# Varying a minibinder against a DUF3168 domain-containing protein

Target sequence: MSIYLDNNRKWHTAQWVRSQLLACEELQELVGDKIYPVIAPEETAGDYIIVYRSAYGRDRDKSGDTHSEAYVTVLCFSDDYDGSIELVKLVDAVLDGGRNDEVGKTMGWCETRATLDESEEGYSDGKFFQSLTFEIS

Starting binder: PLSIEEMLAYLKKYPEFQPAADYYEEIYQMWLEMAAKGQSNSIIMYAYVYEELKEMVDYIKEAEAN

A model of the two together, with the target as the first chain:
């Protein structure tokens, strides 16, 4: 791990989350490859997922050690409510506990942990949605 | 000021940032397709990519200056 890059996790957390979701076969059966960063293509048909870093914070303790907190939000859209629930249950199952992957190994992460921080549900533009926000540490 | 392409090229010189450079390059390509189709909110994706890349480049330059 480079001592010059103490907060470089900021720019990899959403990538890590998206990579975990893309590796889930059950999610692939429901949304295919429609797991998009930031926004979705206009008029995306069927069920889809959006992933983005919604917040980031950095603390230093008295010894000068840096501790960072990144928050990644996952939005699950479906044409019906039960479909949105099916998607979000899988997202939660995939991300609870986290694990190392190629991005984490490149960053020198021994363990990446995703902890559910907030959840929300709603309806927008003909789609039901479920929103989960995870703290990535 | 550097363009997105120039910032991506800069970041690729630093192995620690290669995964992020690849990720934001993918998002940039999505923006190009959305903009070509006239998707009105595509500017959000462009702004996001630009600001994220700029923050990484500035971070590296600051780290190297110290």
């Amino acid at each position: 791990m480079s001592i010059y890059l103490d907060n470089n996790r900021k720019w990899h957390t959403a990538q890590w989350v998206r990579s975990q979701l893309l590796a889930c076969e059950e999610l692939q059966e429901l949304v295919g490859d429609k797991i998009y960063p930031v926004i979705a293509p206009e008029e995306t048909a069927g069920d889809y997922i959006i992933v983005y870093r919604s917040a980031y914070g950095r603390d230093r303790d008295k010894s000068g050690d840096t501790h960072s907190e990144a928050y990644v939000t996952v939005l699950c859209f479906s044409d019906d409510y039960d479909g949105s629930i099916e998607l979000v249950k899988l997202v939660d199952a995939v991300l609870d506990g986290g694990r190392n992957d190629e991005v984490g190994k490149t960053m020198g992460w021994c363990e990446t942990r995703a902890t559910l921080d907030e959840s929300e549900e709603g309806y927008s533009d003909g789609k039901f949605f479920q929103s989960l926000t995870f703290e990535i540490s | 000021p550097l363009s997105i392409e120039e910032m991506l090229a800069y970041l690729k010189k630093y192995p620690e940032f290669q995964p992020a450079a690849d990720y934001y390059e993918e998002i940039y390509q999505m923006w190009l397709e959305m903009a070509a189709k006239g998707q009105s909110n595509s500017i959000i994706m462009y702004a996001y990519v630009y600001e994220e890349l700029k923050e990484m480049v500035d971070y590296i330059k600051e780290a190297e200056a110290n």

All structures and binding effects here are predicted, not measured, and may be mistaken.

## The binder's second and third helices

Q: With the starting binder as the reference, what does Y24→F + M45→R do?

A: The variant underperforms badly in silico, with no reliable placement on the target. In the reference, Y24 grazes target W11 and R53, while M45 rests on target I39. Arginine's charge may suit that greasy surface poorly, though losing the tyrosine hydroxyl could also matter.

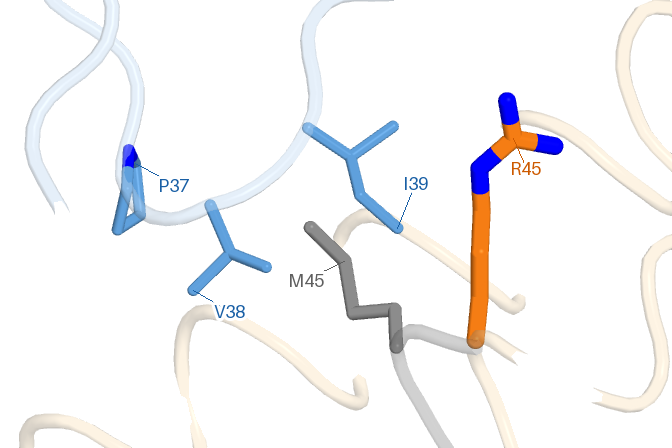
M45→R near target P37, V38 and I39, with the old side chain gray, the new one orange and target residues blue. The close-ups each come from a single predicted structure, whose polar contacts are dashed; the discussion ignores those that don't recur across predictions.

Q: How does P19→F + E33→D fare?

A: It roughly ties the reference. Binder P19 touches target H12 and makes a backbone hydrogen bond to Q15; phenylalanine loses that bond but spreads across target H12, Q15, W16 and M107. Binder position 33 makes no lasting contact either way. Gains and losses may cancel, and neither change is kept.

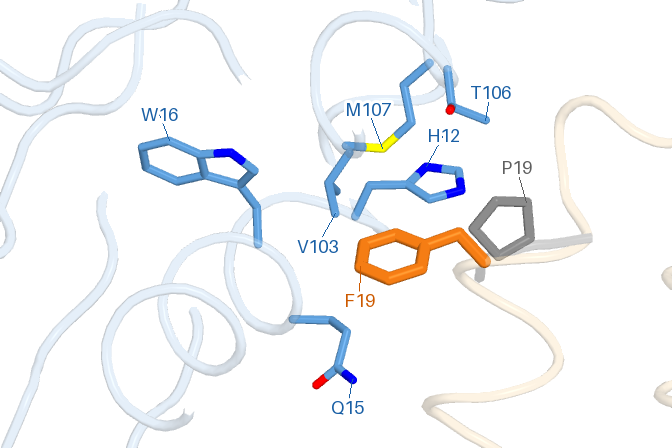
P19→F among target H12, Q15, W16 and M107.

Q: What follows from E52→A + A63→V?

A: This pair underperforms by a wide margin, and its binding geometry is uncertain. Alanine cannot keep binder E52's salt bridge to target R53, a plausible cost. Valine also adds bulk where binder A63 brushes target Y4.

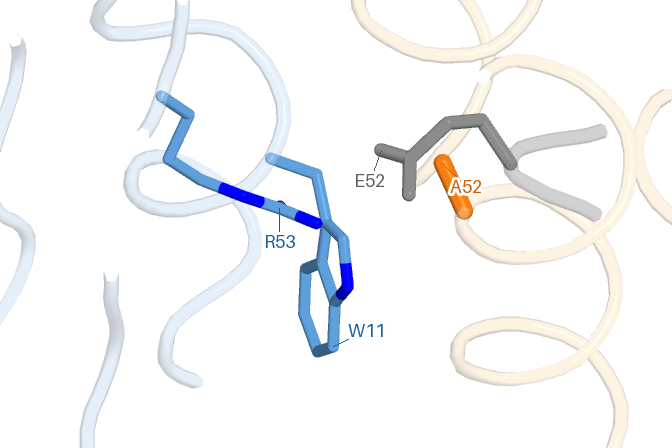
E52→A beside target W11 and R53.

Q: What about A20→M + M30→E?

A: It greatly underperforms, yielding no trustworthy complex. Binder A20 nestles against target W11 and H12, where methionine may not fit. Binder M30 lies on target Y36 and P37, whose rings would offer little to a charged glutamate.

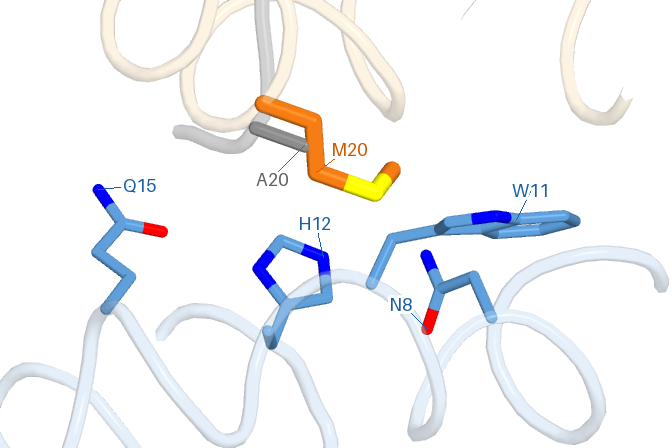
A20→M near target N8, W11, H12 and Q15.

## Around target W11, Q15 and P41

Q: Where does Y23→K + Q39→L land?

A: Far below the reference, without a dependable bound structure. Binder Y23 covers target A14, Q15 and P37, while binder Q39 hydrogen-bonds to the target backbone at A40 and E42. Lysine lacks the ring and leucine the amide, so either loss could be responsible.

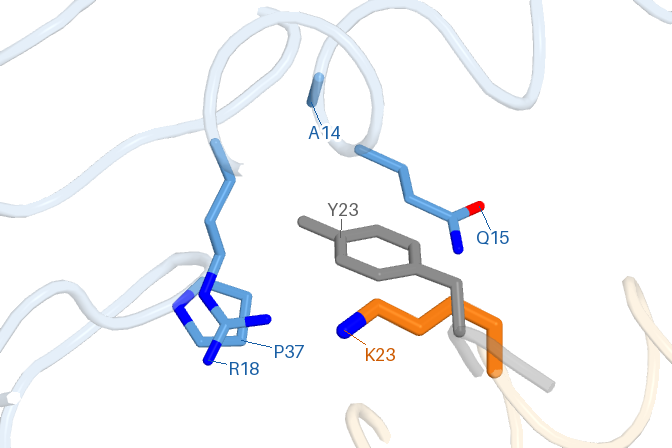
Y23→K beside target A14, Q15, R18 and P37.

Q: How does the binder respond to F17→L + M56→Q?

A: It underperforms heavily and cannot be placed with confidence. Binder F17 meets target L5, N8 and W11, and binder M56 leans on the same tryptophan. Shrinking one side chain and making the other polar probably weakens this hydrophobic cluster.

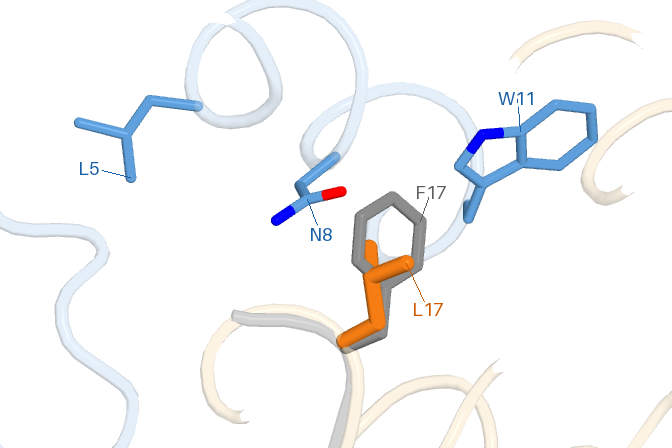
F17→L next to target L5, N8 and W11.

Q: And E52→L + M56→F?

A: The variant strongly underperforms, leaving its pose unresolved. Leucine gives up the salt bridge to target R53, and a rigid ring may fit target W11 less well than flexible methionine does. The starting design remains the reference.

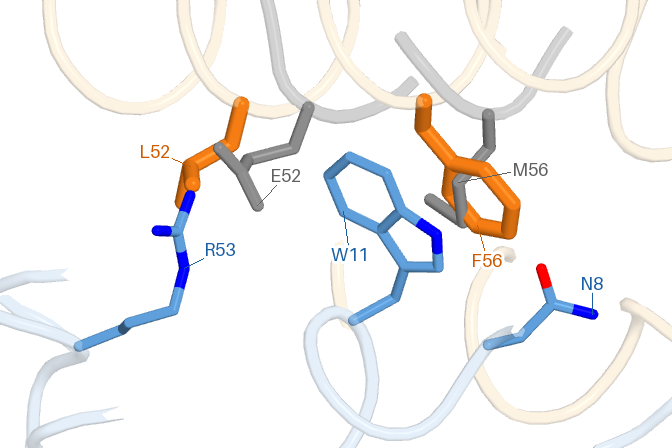
E52→L + M56→F around target N8, W11 and R53.

Q: What happens with P19→F + N41→R?

A: It outperforms in silico and becomes the reference. Binder F19 reaches beyond target H12 and Q15 to the hydrophobic V103 and M107. Where binder N41 only skims target I39, arginine lies along I39 and E42 and hydrogen-bonds to the A40 backbone. Binder S40 gains hydrogen bonds to target E42, although binder M34 and Q39 give up some contact. The earlier tie involving P19→F points toward arginine as the source of the gain, but neither change is tested alone.

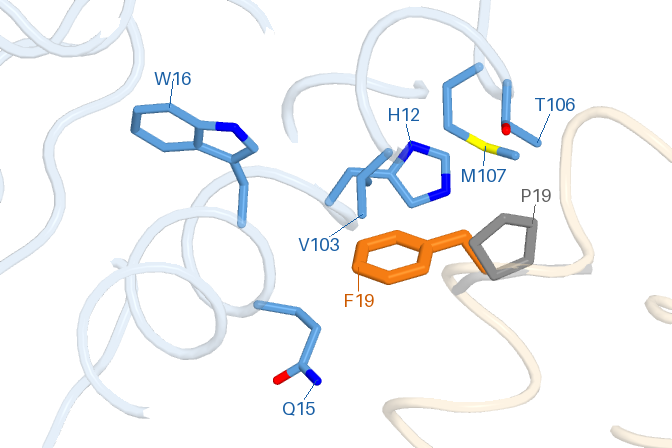
P19→F among target H12, Q15, V103 and M107.

Q: What does M34→L + E64→D do from there?

A: This variant outperforms too, and takes over as the reference. Leucine settles against target P41, which methionine now hardly reaches. Aspartate hydrogen-bonds to target Y4, whereas glutamate only grazes target I3. Binder W31 also comes to rest on target I39, A40 and P41, so a closer fit to that loop may contribute.

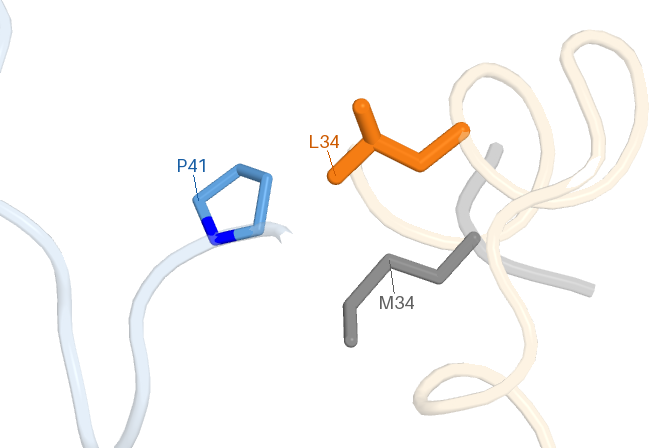
M34→L beside target P41.

## The charged and polar contacts

Q: How does E16→R + E52→F compare?

A: It underperforms severely, and no convincing complex emerges. Binder E16 touches target Y4 and makes backbone hydrogen bonds to target N8 and H12, an arrangement arginine might disturb. Phenylalanine removes the salt bridge to target R53. Every variant lacking binder E52 does poorly, though each carries another change.

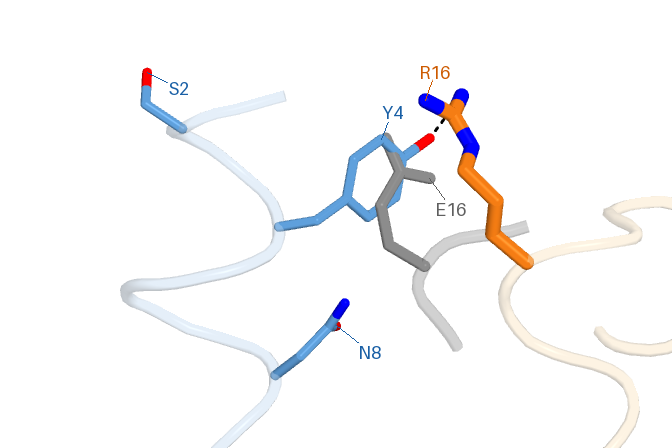
E16→R near target S2, Y4 and N8.

Q: What is the effect of Q39→L + S40→E?

A: The reference far outperforms it. Leucine still touches target E42 but loses glutamine's hydrogen bond to that residue's backbone, along with the contact with target P41. Serine's hydrogen bond to target E42 also disappears, and the incoming glutamate finds no stable partner, perhaps because like charges repel.

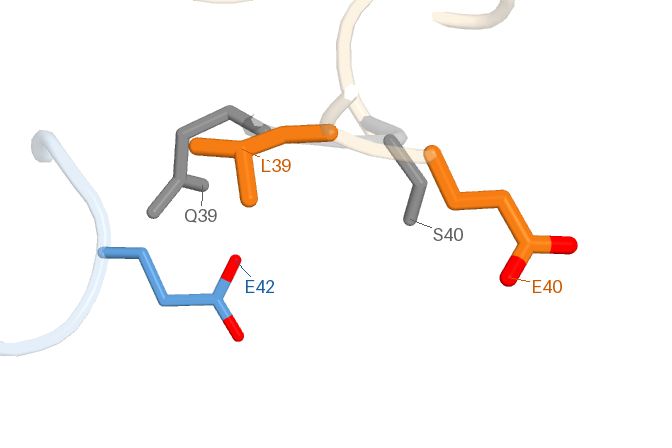
Q39→L + S40→E near target E42, with the old binder laid onto the new pose.

Q: Where does E55→R + M56→I stand?

A: It underperforms sharply, with no clear binding mode. Binder E55 forms a salt bridge with target K10, and both original side chains touch target W11. Arginine would put a positive charge beside lysine, while branched isoleucine may follow the tryptophan's surface less easily.

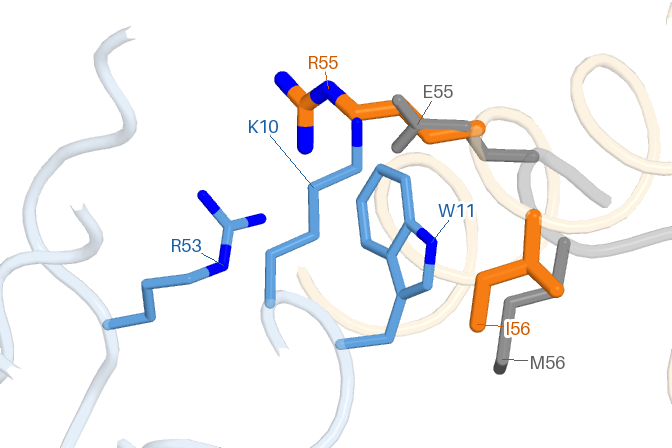
E55→R + M56→I around target K10, W11 and R53.

## Toward the target's N-terminus

Q: What comes of A20→T + A63→G?

A: It performs about level with the reference and is not carried forward. Threonine keeps alanine's contact with target W11 but loses H12, and binder F19 slips off target H12 and Q15. Glycine trades contact with target Y4 for a faint touch on I3. These losses do not explain the even result.

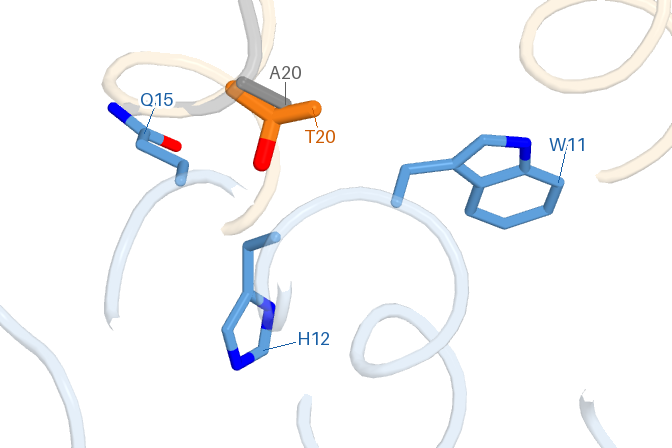
A20→T beside target W11, H12 and Q15.

Q: How about L11→A + D64→E?

A: The pair outperforms in silico, giving a new reference with the starting glutamate back at position 64. Binder position 11 has no lasting target contact before or after. Aspartate's hydrogen bond to target Y4 is lost, as is binder A20's backbone bond to target H12. The contacts leave this gain unexplained.

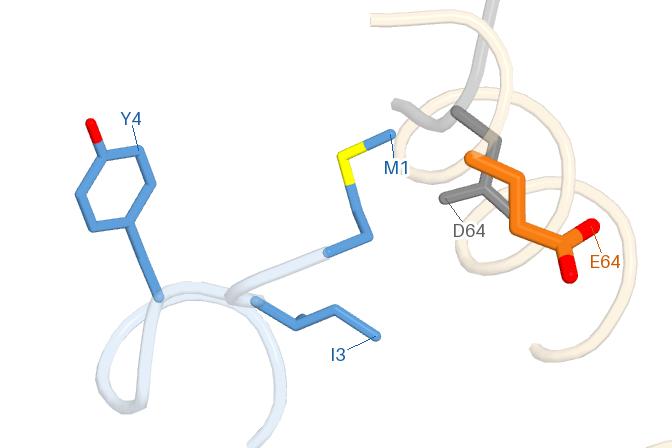
D64→E near target M1, I3 and Y4.

## Along the target from P37 to E42

Q: What does Y23→D + G38→H bring?

A: It underperforms by a large margin. Aspartate keeps tyrosine's contacts with target Q15 and P37 and adds a salt bridge to R18. Histidine hydrogen-bonds to target E42, which glycine only brushes. However, binder W31 loses target I39 and A40, and binder M45 loses target V38. The new polar bonds apparently cannot repay the lost packing.

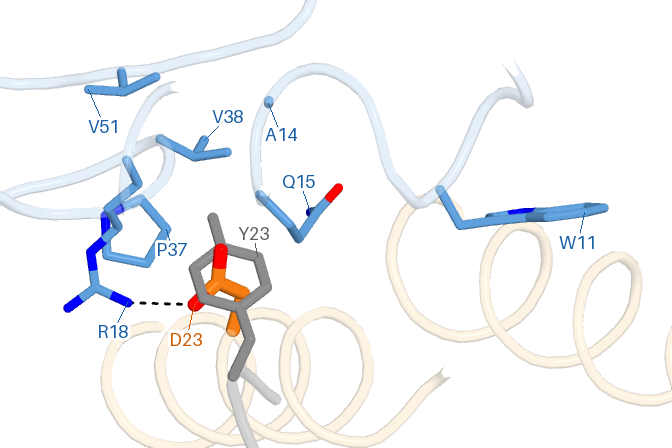
Y23→D among target A14, Q15, R18 and P37.

Q: How does Y24→P + R41→E turn out?

A: It drastically underperforms, and its position on the target is uncertain. Proline removes the ring now resting on target W11 and may distort the binder's second helix. Glutamate cannot donate arginine's hydrogen bond to the target A40 backbone and may repel target E42.

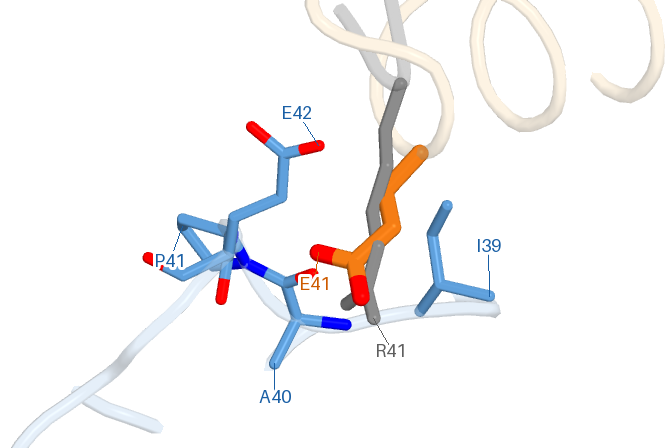
R41→E near target I39, A40, P41 and E42, with the variant laid onto the earlier design's pose.

Q: What happens with M30→L + R41→K?

A: The variant underperforms, though less steeply, and the reference stands. Binder position 30 shifts from target P37 to P41. Lysine keeps contact with target I39 but loses E42 and the A40 backbone bond, while binder W31 leaves that loop. Positive charge alone may not replace arginine's reach and hydrogen bonding, although leucine could share the blame.

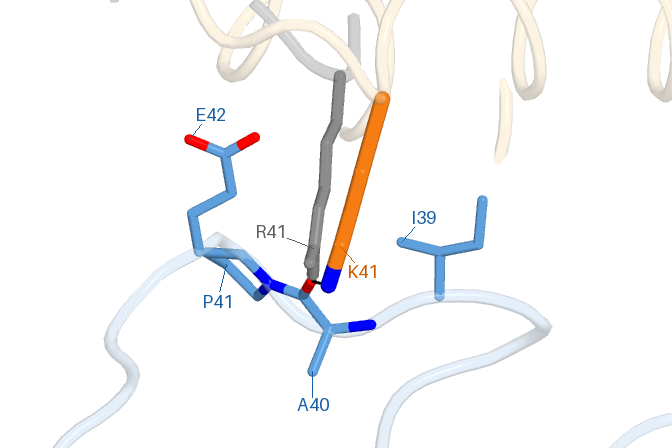
R41→K beside target I39, A40, P41 and E42.

## The whole interface

The best design carries L11→A + P19→F + M34→L + N41→R and far outperforms the start in silico, with a confidently modelled interface.

Its sequence: PLSIEEMLAYAKKYPEFQFAADYYEEIYQMWLELAAKGQSRSIIMYAYVYEELKEMVDYIKEAEAN

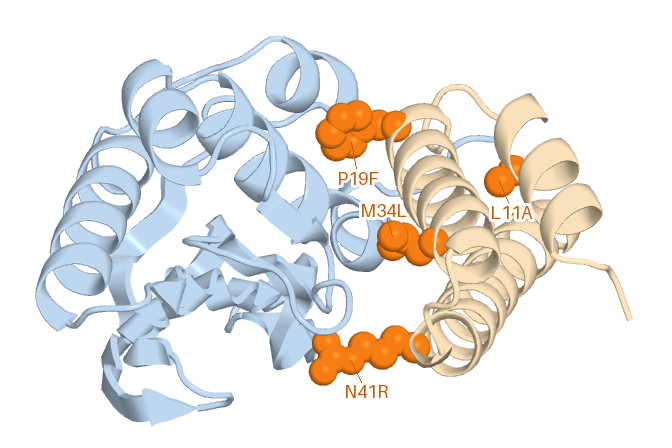
The final complex, with the target pale blue, the binder pale orange and side chains that differ from the start as orange spheres.

The predictions favor hydrophobic cover around target W11, supplied by binder F17, Y24, M56 and Y59, with a small residue at 20. Along the same target helix, they favor rings at binder positions 19 and 23. Binder glutamates 26, 52 and 55 pair with target R18, R53 and K10, respectively.

Across target P37 to E42, the favored binder offers largely nonpolar side chains from I27, M30, W31, L34, M45 and Y48, together with hydrogen bonds from Q39, S40 and R41.

Because the changes come in pairs, lessons about single positions remain inferences. Still, the predictions argue against putting charges at binder positions 23, 30 or 45, placing acids at 40 or 41 beside target E42, replacing binder Q39 or M56, or giving up the salt bridges of binder E52 and E55.